Reviewing a minibinder for the RelE/ParE family toxin of Methanosalsum natronophilum, edit by edit

The target is a type II toxin-antitoxin system RelE/ParE family toxin from Methanosalsum natronophilum, with this sequence: MKRITVNISNEAYSTLNEYKAINDLETVDDALDQIILTHTEHILPKKRIYKDIYYEIVKEDNIWTVKYYKLNSSENLEQLPTVHRHINRPPEEEIKQDIDRSFYSKESS
The binder is a 69-residue minibinder, and the starting design was: SEFLNPFPVGRYTIYFYRDKNGRVRAYVTEDGKFLRYLEVENNRERPDRYAVYLELDGIHYKFSIRVPN

This is the structural model for those sequences.
């Protein structure tokens, strides 16, 4: 865990407390962490990659959704017809296991 | 039985619930009408995690929940 000290407007602080209350979080720090992670694609719009599968994690309607993409022959990302939805934000290890299962699985012998 | 957070996907909704024996079960509805039960997978490494897999309208979905102990 990293510690930081910042100066924010009264309006921003009020927003953090409202977010904390709506989401039933224990601290304003939890609210800030969740807000940053939820909006990473708006701030740092960069898909992550595992093997040759690109993925992004988005929060839609209070559900965490993982979308998967692959480069086509024109080097453009095309969305794959696979969508995973989670009540809780999935850790990266789970996403990698899901990629292996969905796109690289072999019958076990 | 206790119902858990549902997953709406268009005209479909995926429901998870805990039956009277404490097992996590799931089913899907279409336009509010029961369609079928779904096989629930439990992660051995994360025993509080449950998931179902199904194809809806050509898309392969996974829906997962965490049920606290």
């Amino acid at each position: 865990m990293k510690r930081i000290t910042v100066n924010i407007s009264n309006e921003a602080y009020s927003t953090l407390n409202e977010y904390k209350a709506i989401n039933d979080l224990e601290t304003v720090d939890d609210a800030l962490d969740q807000i940053i992670l939820t909006h990473t694609e708006h701030i740092l719009p960069k898909k992550r990659i595992y093997k040759d599968i690109y993925y992004e994690i988005v929060k839609e309607d209070n559900i965490w959704t993982v979308k998967y993409y692959k480069l086509n022959s024109s080097e453009n990302l095309e969305q794959l017809p696979t969508v995973h939805r989670h009540i809780n934000r999935p850790p990266e290890e789970e996403i990698k296991q899901d990629i292996d299962r969905s796109f690289y699985s072999k019958e076990s012998s | 039985s206790e119902f858990l957070n549902p997953f709406p996907v268009g005209r479909y909704t995926i429901y998870f619930y805990r039956d009277k024996n404490g097992r996590v079960r799931a089913y899907v509805t279409e336009d509010g009408k029961f369609l079928r039960y779904l096989e629930v997978e439990n992660n051995r490494e994360r025993p509080d995690r449950y998931a179902v897999y199904l194809e809806l309208d050509g898309i392969h979905y996974k829906f997962s929940i965490r049920v606290p102990n």
Nothing here was measured in a laboratory; the structures and the effects on binding are all computational predictions.

The first round tried N5W+E41Y on the starting design. N5, on the binder's first strand, packed against the target's I87, while E41, in a loop, formed a salt bridge with the target's R101. The model said N5W+E41Y would weaken the interface with the target, so the starting design stayed the current lead. W5 still packed against I87, but Y41 had no lasting contact with the target. Tyrosine carries no charge to pair with an arginine, so the lost salt bridge probably contributed.

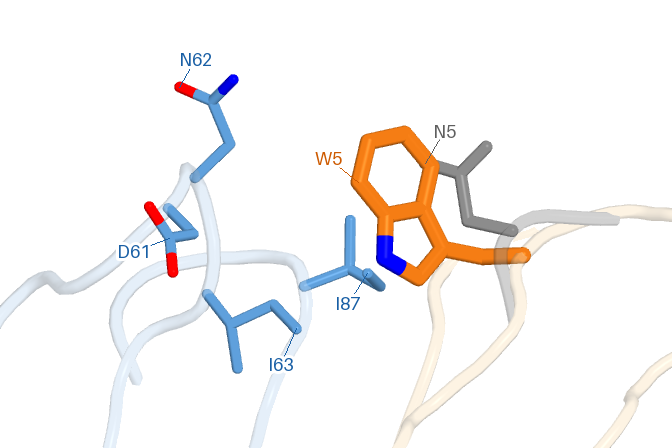
N5W, with the old side chain in gray, the new one in orange and the target's D61, N62, I63 and I87 in blue. Here and below, any dashes link polar atoms that lie close in one sampled model; only those that persist from model to model count as bonds in the text.

The next round put H60E+K62H into the same lead. Both residues sit on the sixth strand. H60 shared backbone hydrogen bonds with the target's P81 and V83 and packed on T82. K62 bonded through its backbone to V83 and R85, packed on H84, H86 and D98, and formed salt bridges with E94 and D98. Honestly, the H60E+K62H mutant looked like a large step backward in the predictions, and it was dropped. The model could not place the new binder reliably, so its contacts can't be read. One plausible factor is that the edits put a negative charge on this strand and took away the lysine facing two acidic residues.

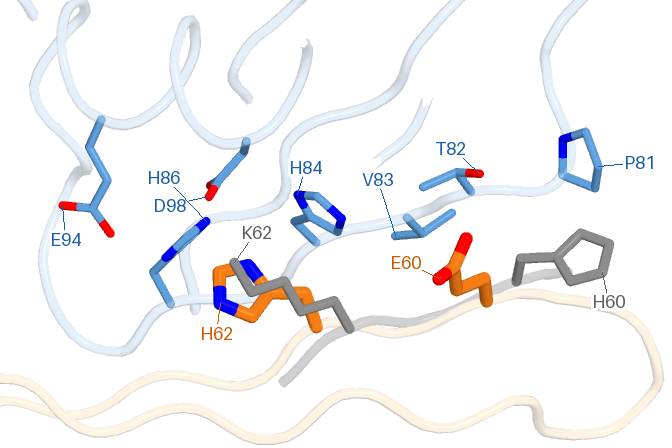
K62H and H60E, shown with the target's P81, T82, V83, H84, H86, E94 and D98.

N5F+S64T came next, again on the starting design. N5 touched I87, as before. S64, on strand six, shared backbone hydrogen bonds with the target's R85 and I87 and made another hydrogen bond to H86. With N5F+S64T, the overall complex was predicted to be more loosely bound, and the lead was unchanged. F5 reached I63 as well as I87, and T64 kept its backbone bonds, but it packed on H86 instead of hydrogen bonding to it. K62 also lost its packing on H86. The weaker contacts around H86 may explain the result, though the two edits were not separated.

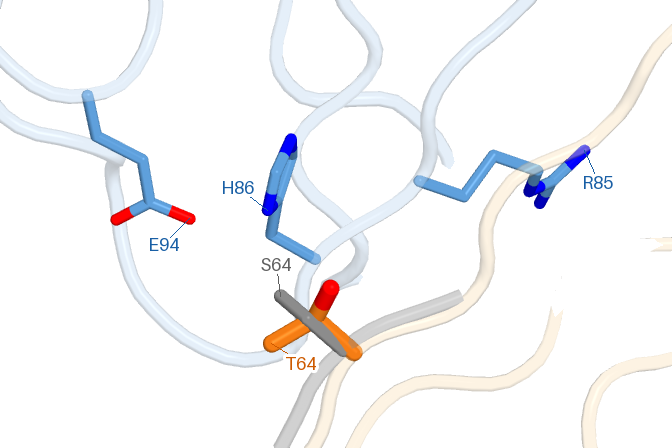
S64T, shown with the target's R85, H86 and E94.

The following round made V28I+I65L. V28, on strand three, had no lasting contact with the target; I65, on strand six, packed on I87. V28I+I65L in the binder: likely a better binder than the starting design, by prediction, so both edits were carried forward. L65 packed on I87 just as I65 had, I28 still touched nothing on the target, and the backbone of neighboring R66 gained a hydrogen bond to N88. That bond may have helped, but the contacts don't show which edit mattered.

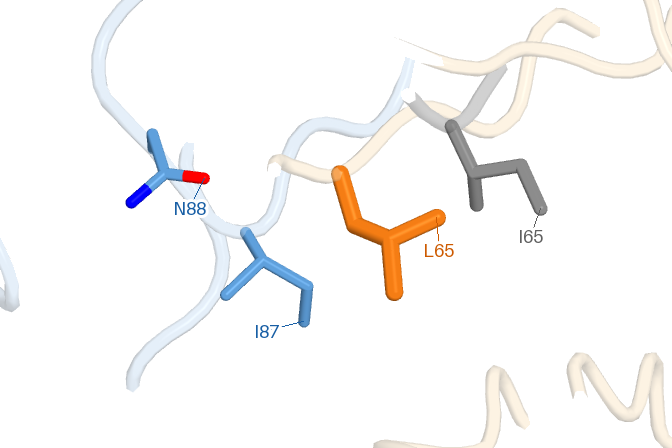
I65L, shown with the target's I87 and N88.

On this new lead, the next round tried P8A+P68A. P8, on strand one, only grazed the target's R85, and P68, in a loop near the end of the chain, had no lasting contact. The model said P8A+P68A would leave the interface with the target about as strong as before, and the edits were not kept. A8 gained a backbone hydrogen bond to R85, while A68 still touched nothing. The extra bond brought no predicted gain, and the contacts don't say why.

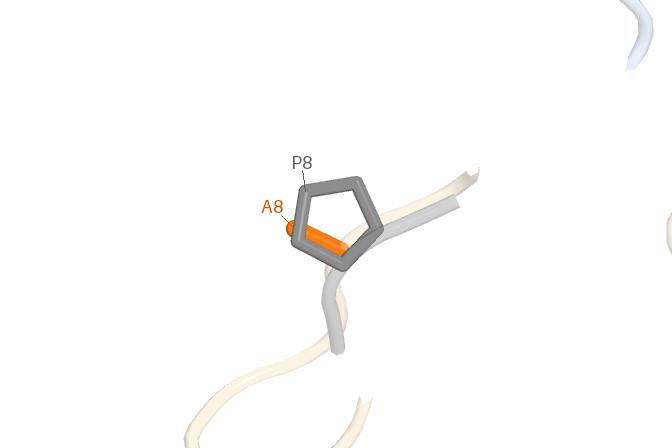
P8A, at a position where no target residue is close enough to be drawn.

G58S+K62R+F63W+S64F changed four positions at once. G58, in a loop, brushed P81. K62 made the backbone bonds, packing and salt bridges already described, F63 packed on R85, and S64 bonded to R85, I87 and H86. Honestly, the G58S+K62R+F63W+S64F mutant looked like a big step backward in the predictions, and the lead stood. No trustworthy placement emerged, so there are no new contacts to compare. Larger side chains at all four positions may have been hard to fit, but no single edit can be blamed.

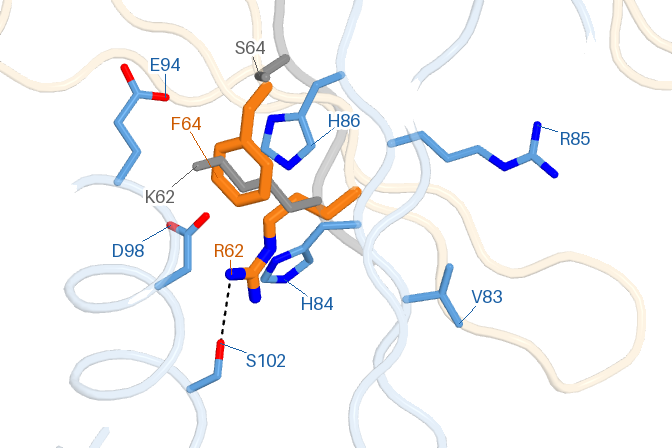
K62R and S64F, shown with the target's V83, H84, R85, H86, E94, D98 and S102.

The next round was Y53E+Y61H. Y53, on strand five, packed on the target's R101, and Y61, on strand six, packed on V83. With Y53E+Y61H, the overall complex was predicted to be much more loosely bound, so neither edit was kept. E53 did form a salt bridge with R101, and H61 made a hydrogen bond to R85. In exchange, the packing of both tyrosines was gone, and K62 lost H86 and now sat near the like-charged R101. The new polar contacts probably did not make up for the lost aromatic packing.

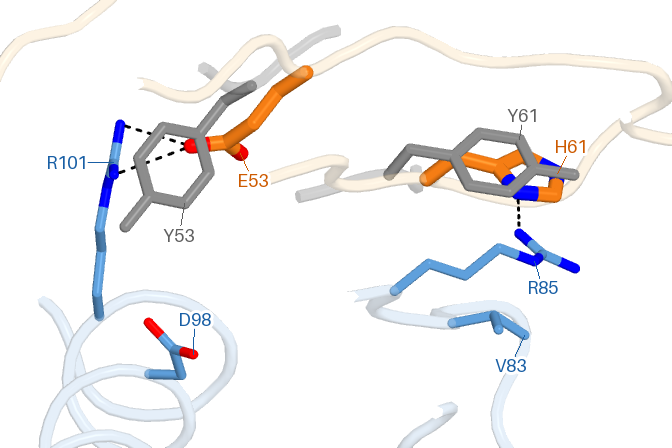
Y61H and Y53E, shown with the target's V83, R85, D98 and R101.

R46F+Y53W returned to that strand. R46, in a loop, barely met P91, and Y53 packed on R101. R46F+Y53W in the binder: likely a better binder than the current lead, according to the model, and the pair was carried forward. F46 packed on P91, E93 and E94, while W53 covered H84, D98 and R101. N43 gained a hydrogen bond to Q97, and R49 gained one to the backbone of N88 as well as packing on P91. Two larger aromatic side chains covering more of the target are the likely reason, with their shares unknown.

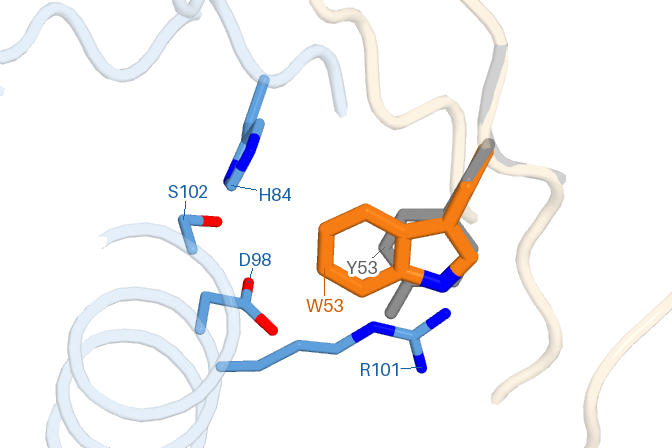
Y53W, shown with the target's H84, D98, R101 and S102.

E45F+I59V was tried on this improved lead. E45, in a loop, made a hydrogen bond to Q97, and I59, on strand six, packed on V83. The model said E45F+I59V would weaken the interface with the target, and the lead was kept. F45 packed on Q97 without the hydrogen bond, and V59 still packed on V83. N43 lost its bond to Q97, and R49 lost its bond to the backbone of N88 and its packing on E94. The loss of polar contacts fits the result, but the two edits can't be told apart.

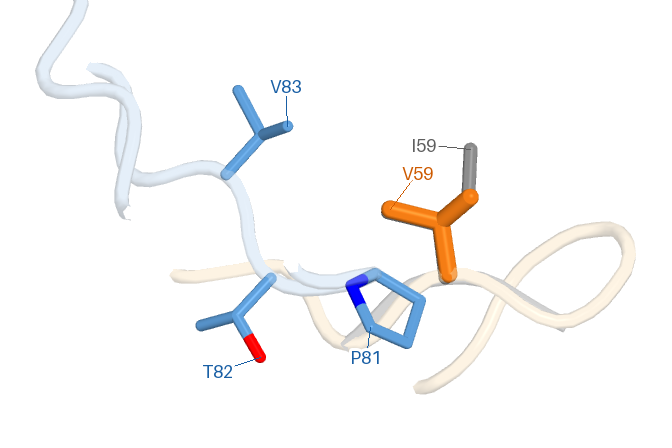
I59V, shown with the target's P81, T82 and V83.

W53D+H60N went after two contact residues. W53 now packed on H84, D98 and R101; H60 had its backbone bonds to P81 and V83 and packed on T82. Honestly, the W53D+H60N mutant looked like a marked step backward in the predictions, and it was set aside. D53 had no lasting contact, and N60 kept the backbone bonds but not the packing on T82. E41 lost its salt bridge with R101, and R49 lost its contacts with N88 and P91. Replacing a large aromatic with a small acid probably removed much of the packing here, though H60N may have contributed.

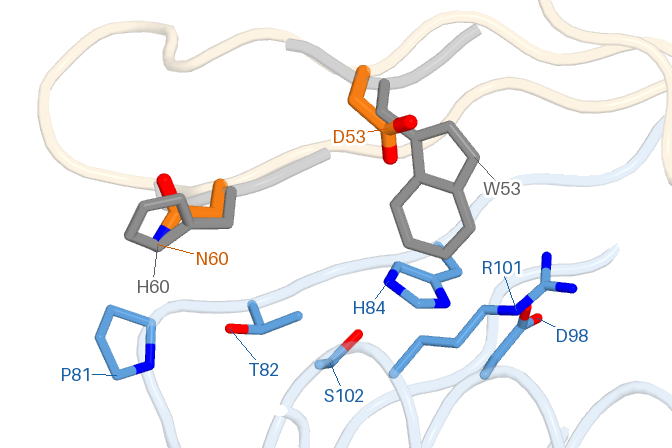
H60N and W53D, shown with the target's P81, T82, H84, D98, R101 and S102.

Four edits followed together: P6K+Y15F+L35R+R66E. P6, on strand one, barely met I63 and I87. Y15 and L35, on strands two and four, had no lasting contact. R66, on strand six, packed on N88 and bonded to it through its backbone. With P6K+Y15F+L35R+R66E, the overall complex was predicted to be more tightly bound, and all four became part of the lead. K6 grazed I87 only, F15 and R35 still touched nothing, and E66 kept both contacts with N88. R49 gained packing on P90, but such small changes don't really explain the improvement.

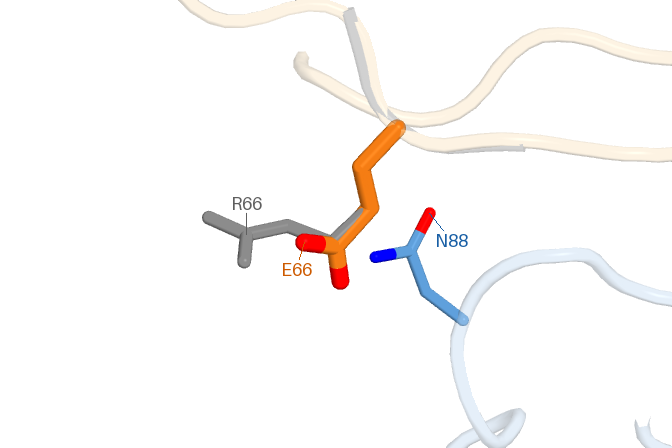
R66E, shown with the target's N88.

E45M+I59M tested two familiar positions. E45 bonded to Q97 but sat near the like-charged E93, and I59 packed on V83. E45M+I59M in the binder: likely on par with the current lead, according to the predictions, so the lead was not replaced. M45 packed on E93 and Q97, M59 packed on P81 and V83, and R49 lost its packing on P90. Swapping a hydrogen bond and a charge clash for uncharged packing may roughly have evened out.

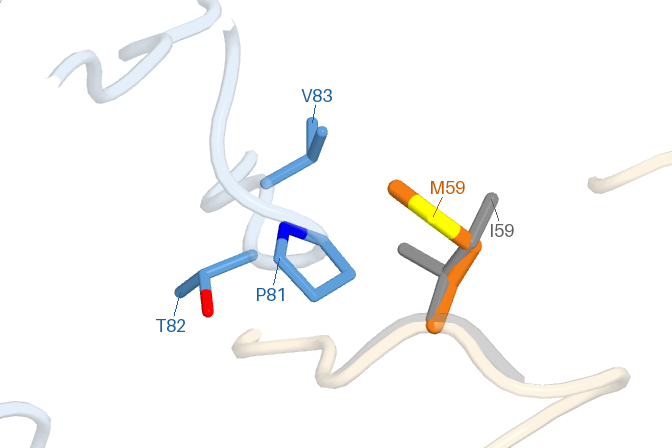
I59M, shown with the target's P81, T82 and V83.

F7Y+R49E+K62R+E66L came next. F7, on strand one, packed on I63, R85, H86 and I87. R49, on strand five, bonded to H86 and the backbone of N88, packed on P90, P91 and E94, and formed a salt bridge with E94. K62 and E66 had their established contacts. The model said F7Y+R49E+K62R+E66L would greatly weaken the interface with the target, and the lead stayed. Y7 added hydrogen bonds to the backbone of R85, H86 and I87; R62 kept its salt bridges but lost H86; L66 held N88. E49 kept none of R49's contacts and sat near E94. That clash of negative charges is a likely contributor, though four edits were made together.

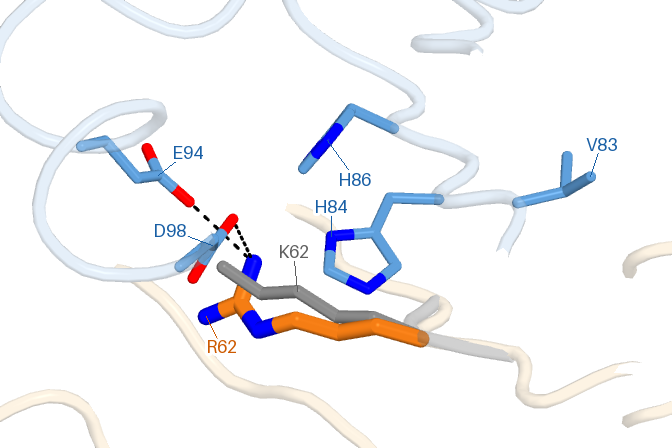
K62R, shown with the target's V83, H84, H86, E94 and D98.

The next round was E41D+E66F. E41 held its salt bridge with R101, and E66 packed on N88 and bonded to it through its backbone. Honestly, the E41D+E66F mutant looked like a step backward in the predictions, and the lead was unchanged. D41 kept the salt bridge and F66 kept both N88 contacts, so the edited positions themselves don't explain it. R49, however, lost its hydrogen bonds to H86 and to the backbone of N88, which may account for part of the drop.

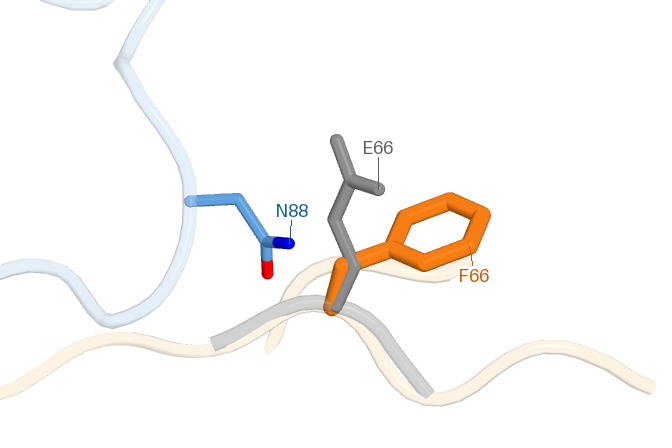
E66F, shown with the target's N88.

E41D was tried again, this time as E41D+N43Q. N43, in the same loop, made a hydrogen bond to Q97. With E41D+N43Q, the overall complex was predicted to be far more loosely bound, and neither edit was kept. D41 and Q43 both lost their contacts, E45 lost its bond to Q97, and F7 no longer packed on H86. R44 also came near the like-charged R101. The lost polar contacts fit the result, but since D41 had kept its salt bridge a round earlier, the shorter acid alone doesn't explain it.

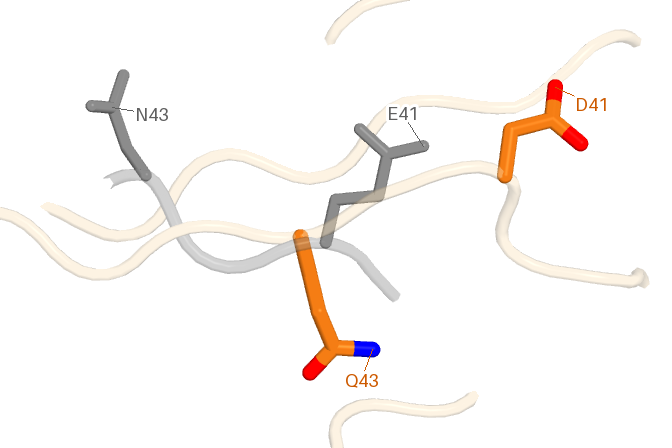
N43Q and E41D, with the old binder laid onto the new pose and no target residue close enough to be drawn.

R49M+K62A replaced both basic residues, whose hydrogen bonds, packing and salt bridges were described above. R49M+K62A in the binder: likely a much poorer binder than the current lead, by prediction, so the lead held. M49 barely reached E94. A62 kept its backbone bonds and its packing on H84, but nothing on H86 or D98. E45 also lost its bond to Q97. Neither new side chain has a charge to pair with the target's acids, which is a likely reason, shared between the two edits in some unknown way.

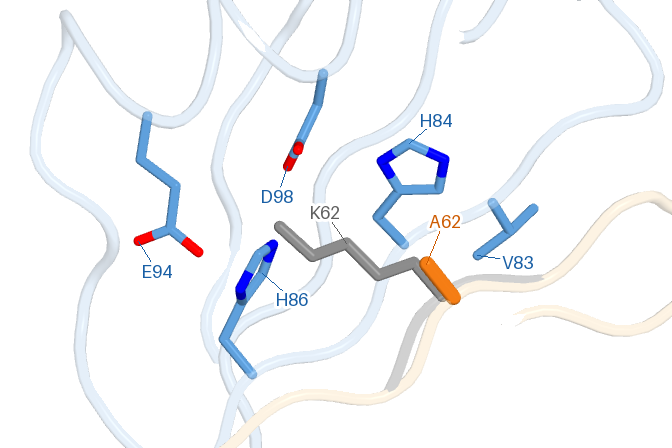
K62A, shown with the target's V83, H84, H86, E94 and D98.

N5F+F46I+R49N+K62N changed four contact residues. N5 packed on I87, F46 packed on P91, E93 and E94, and R49 and K62 held the contacts already described. The model said N5F+F46I+R49N+K62N would greatly weaken the interface with the target, and the edits were rejected. F5 gained I63, but I46 kept only E94. N49 and N62 made single hydrogen bonds, to E94 and D98, where there had been salt bridges. The loss of two positive charges next to acidic residues probably weighed heavily, though the smaller I46 may also have mattered.

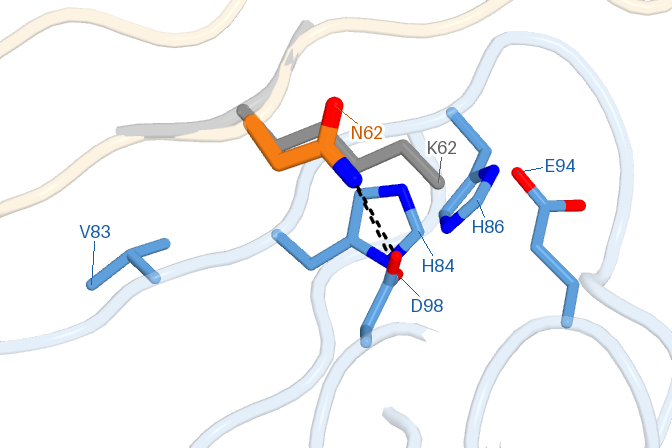
K62N, shown with the target's V83, H84, H86, E94 and D98.

The best design of the run was therefore the lead that combined V28I, I65L, R46F, Y53W, P6K, Y15F, L35R and R66E, predicted to be far better than the start: SEFLNKFPVGRYTIFFYRDKNGRVRAYITEDGKFRRYLEVENNREFPDRYAVWLELDGIHYKFSLEVPN

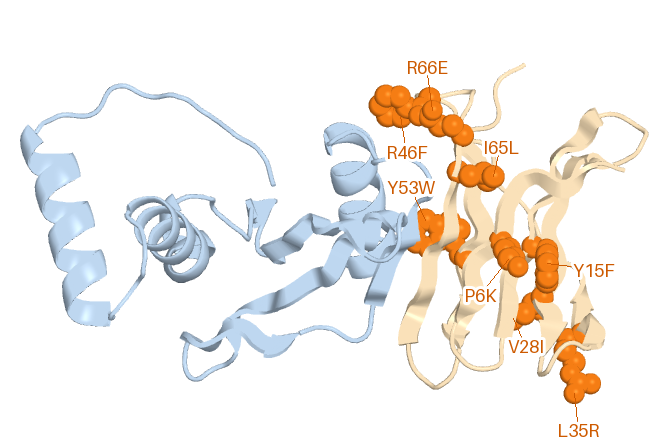
The whole final complex, with the target in pale blue, the binder in pale orange and the side chains that differ from the start as orange spheres.

For this target, the predictions favor a binder whose sixth strand pairs with the target's stretch from P81 to I87, with basic and aromatic side chains around it. Keep lysine at 62, facing E94 and D98: every replacement tried came with a large predicted loss, even arginine, although always alongside other edits. Keep arginine at 49, near E94 and the P90 and P91 stretch; glutamate, methionine and asparagine all fared much worse, but each time K62 had changed too, so the two can't be fully separated. At 53, favor a large aromatic, ideally tryptophan, over an acid, even one that can pair with R101. Phenylalanine at 46 arrived with a gain, and isoleucine there was part of a large loss. Glutamate at 41 is the safest choice opposite R101, and asparagine at 43 is worth keeping for Q97. Position 64 seems to want its small serine, near H86. Positions 45 and 59 look more tolerant, since methionine at both cost nothing, while phenylalanine at 45 with valine at 59 did worse. Position 5 gained contacts from phenylalanine but never a better prediction. Above all, avoid acids facing E93 and E94, and don't count on one new contact to repay the loss of several old ones.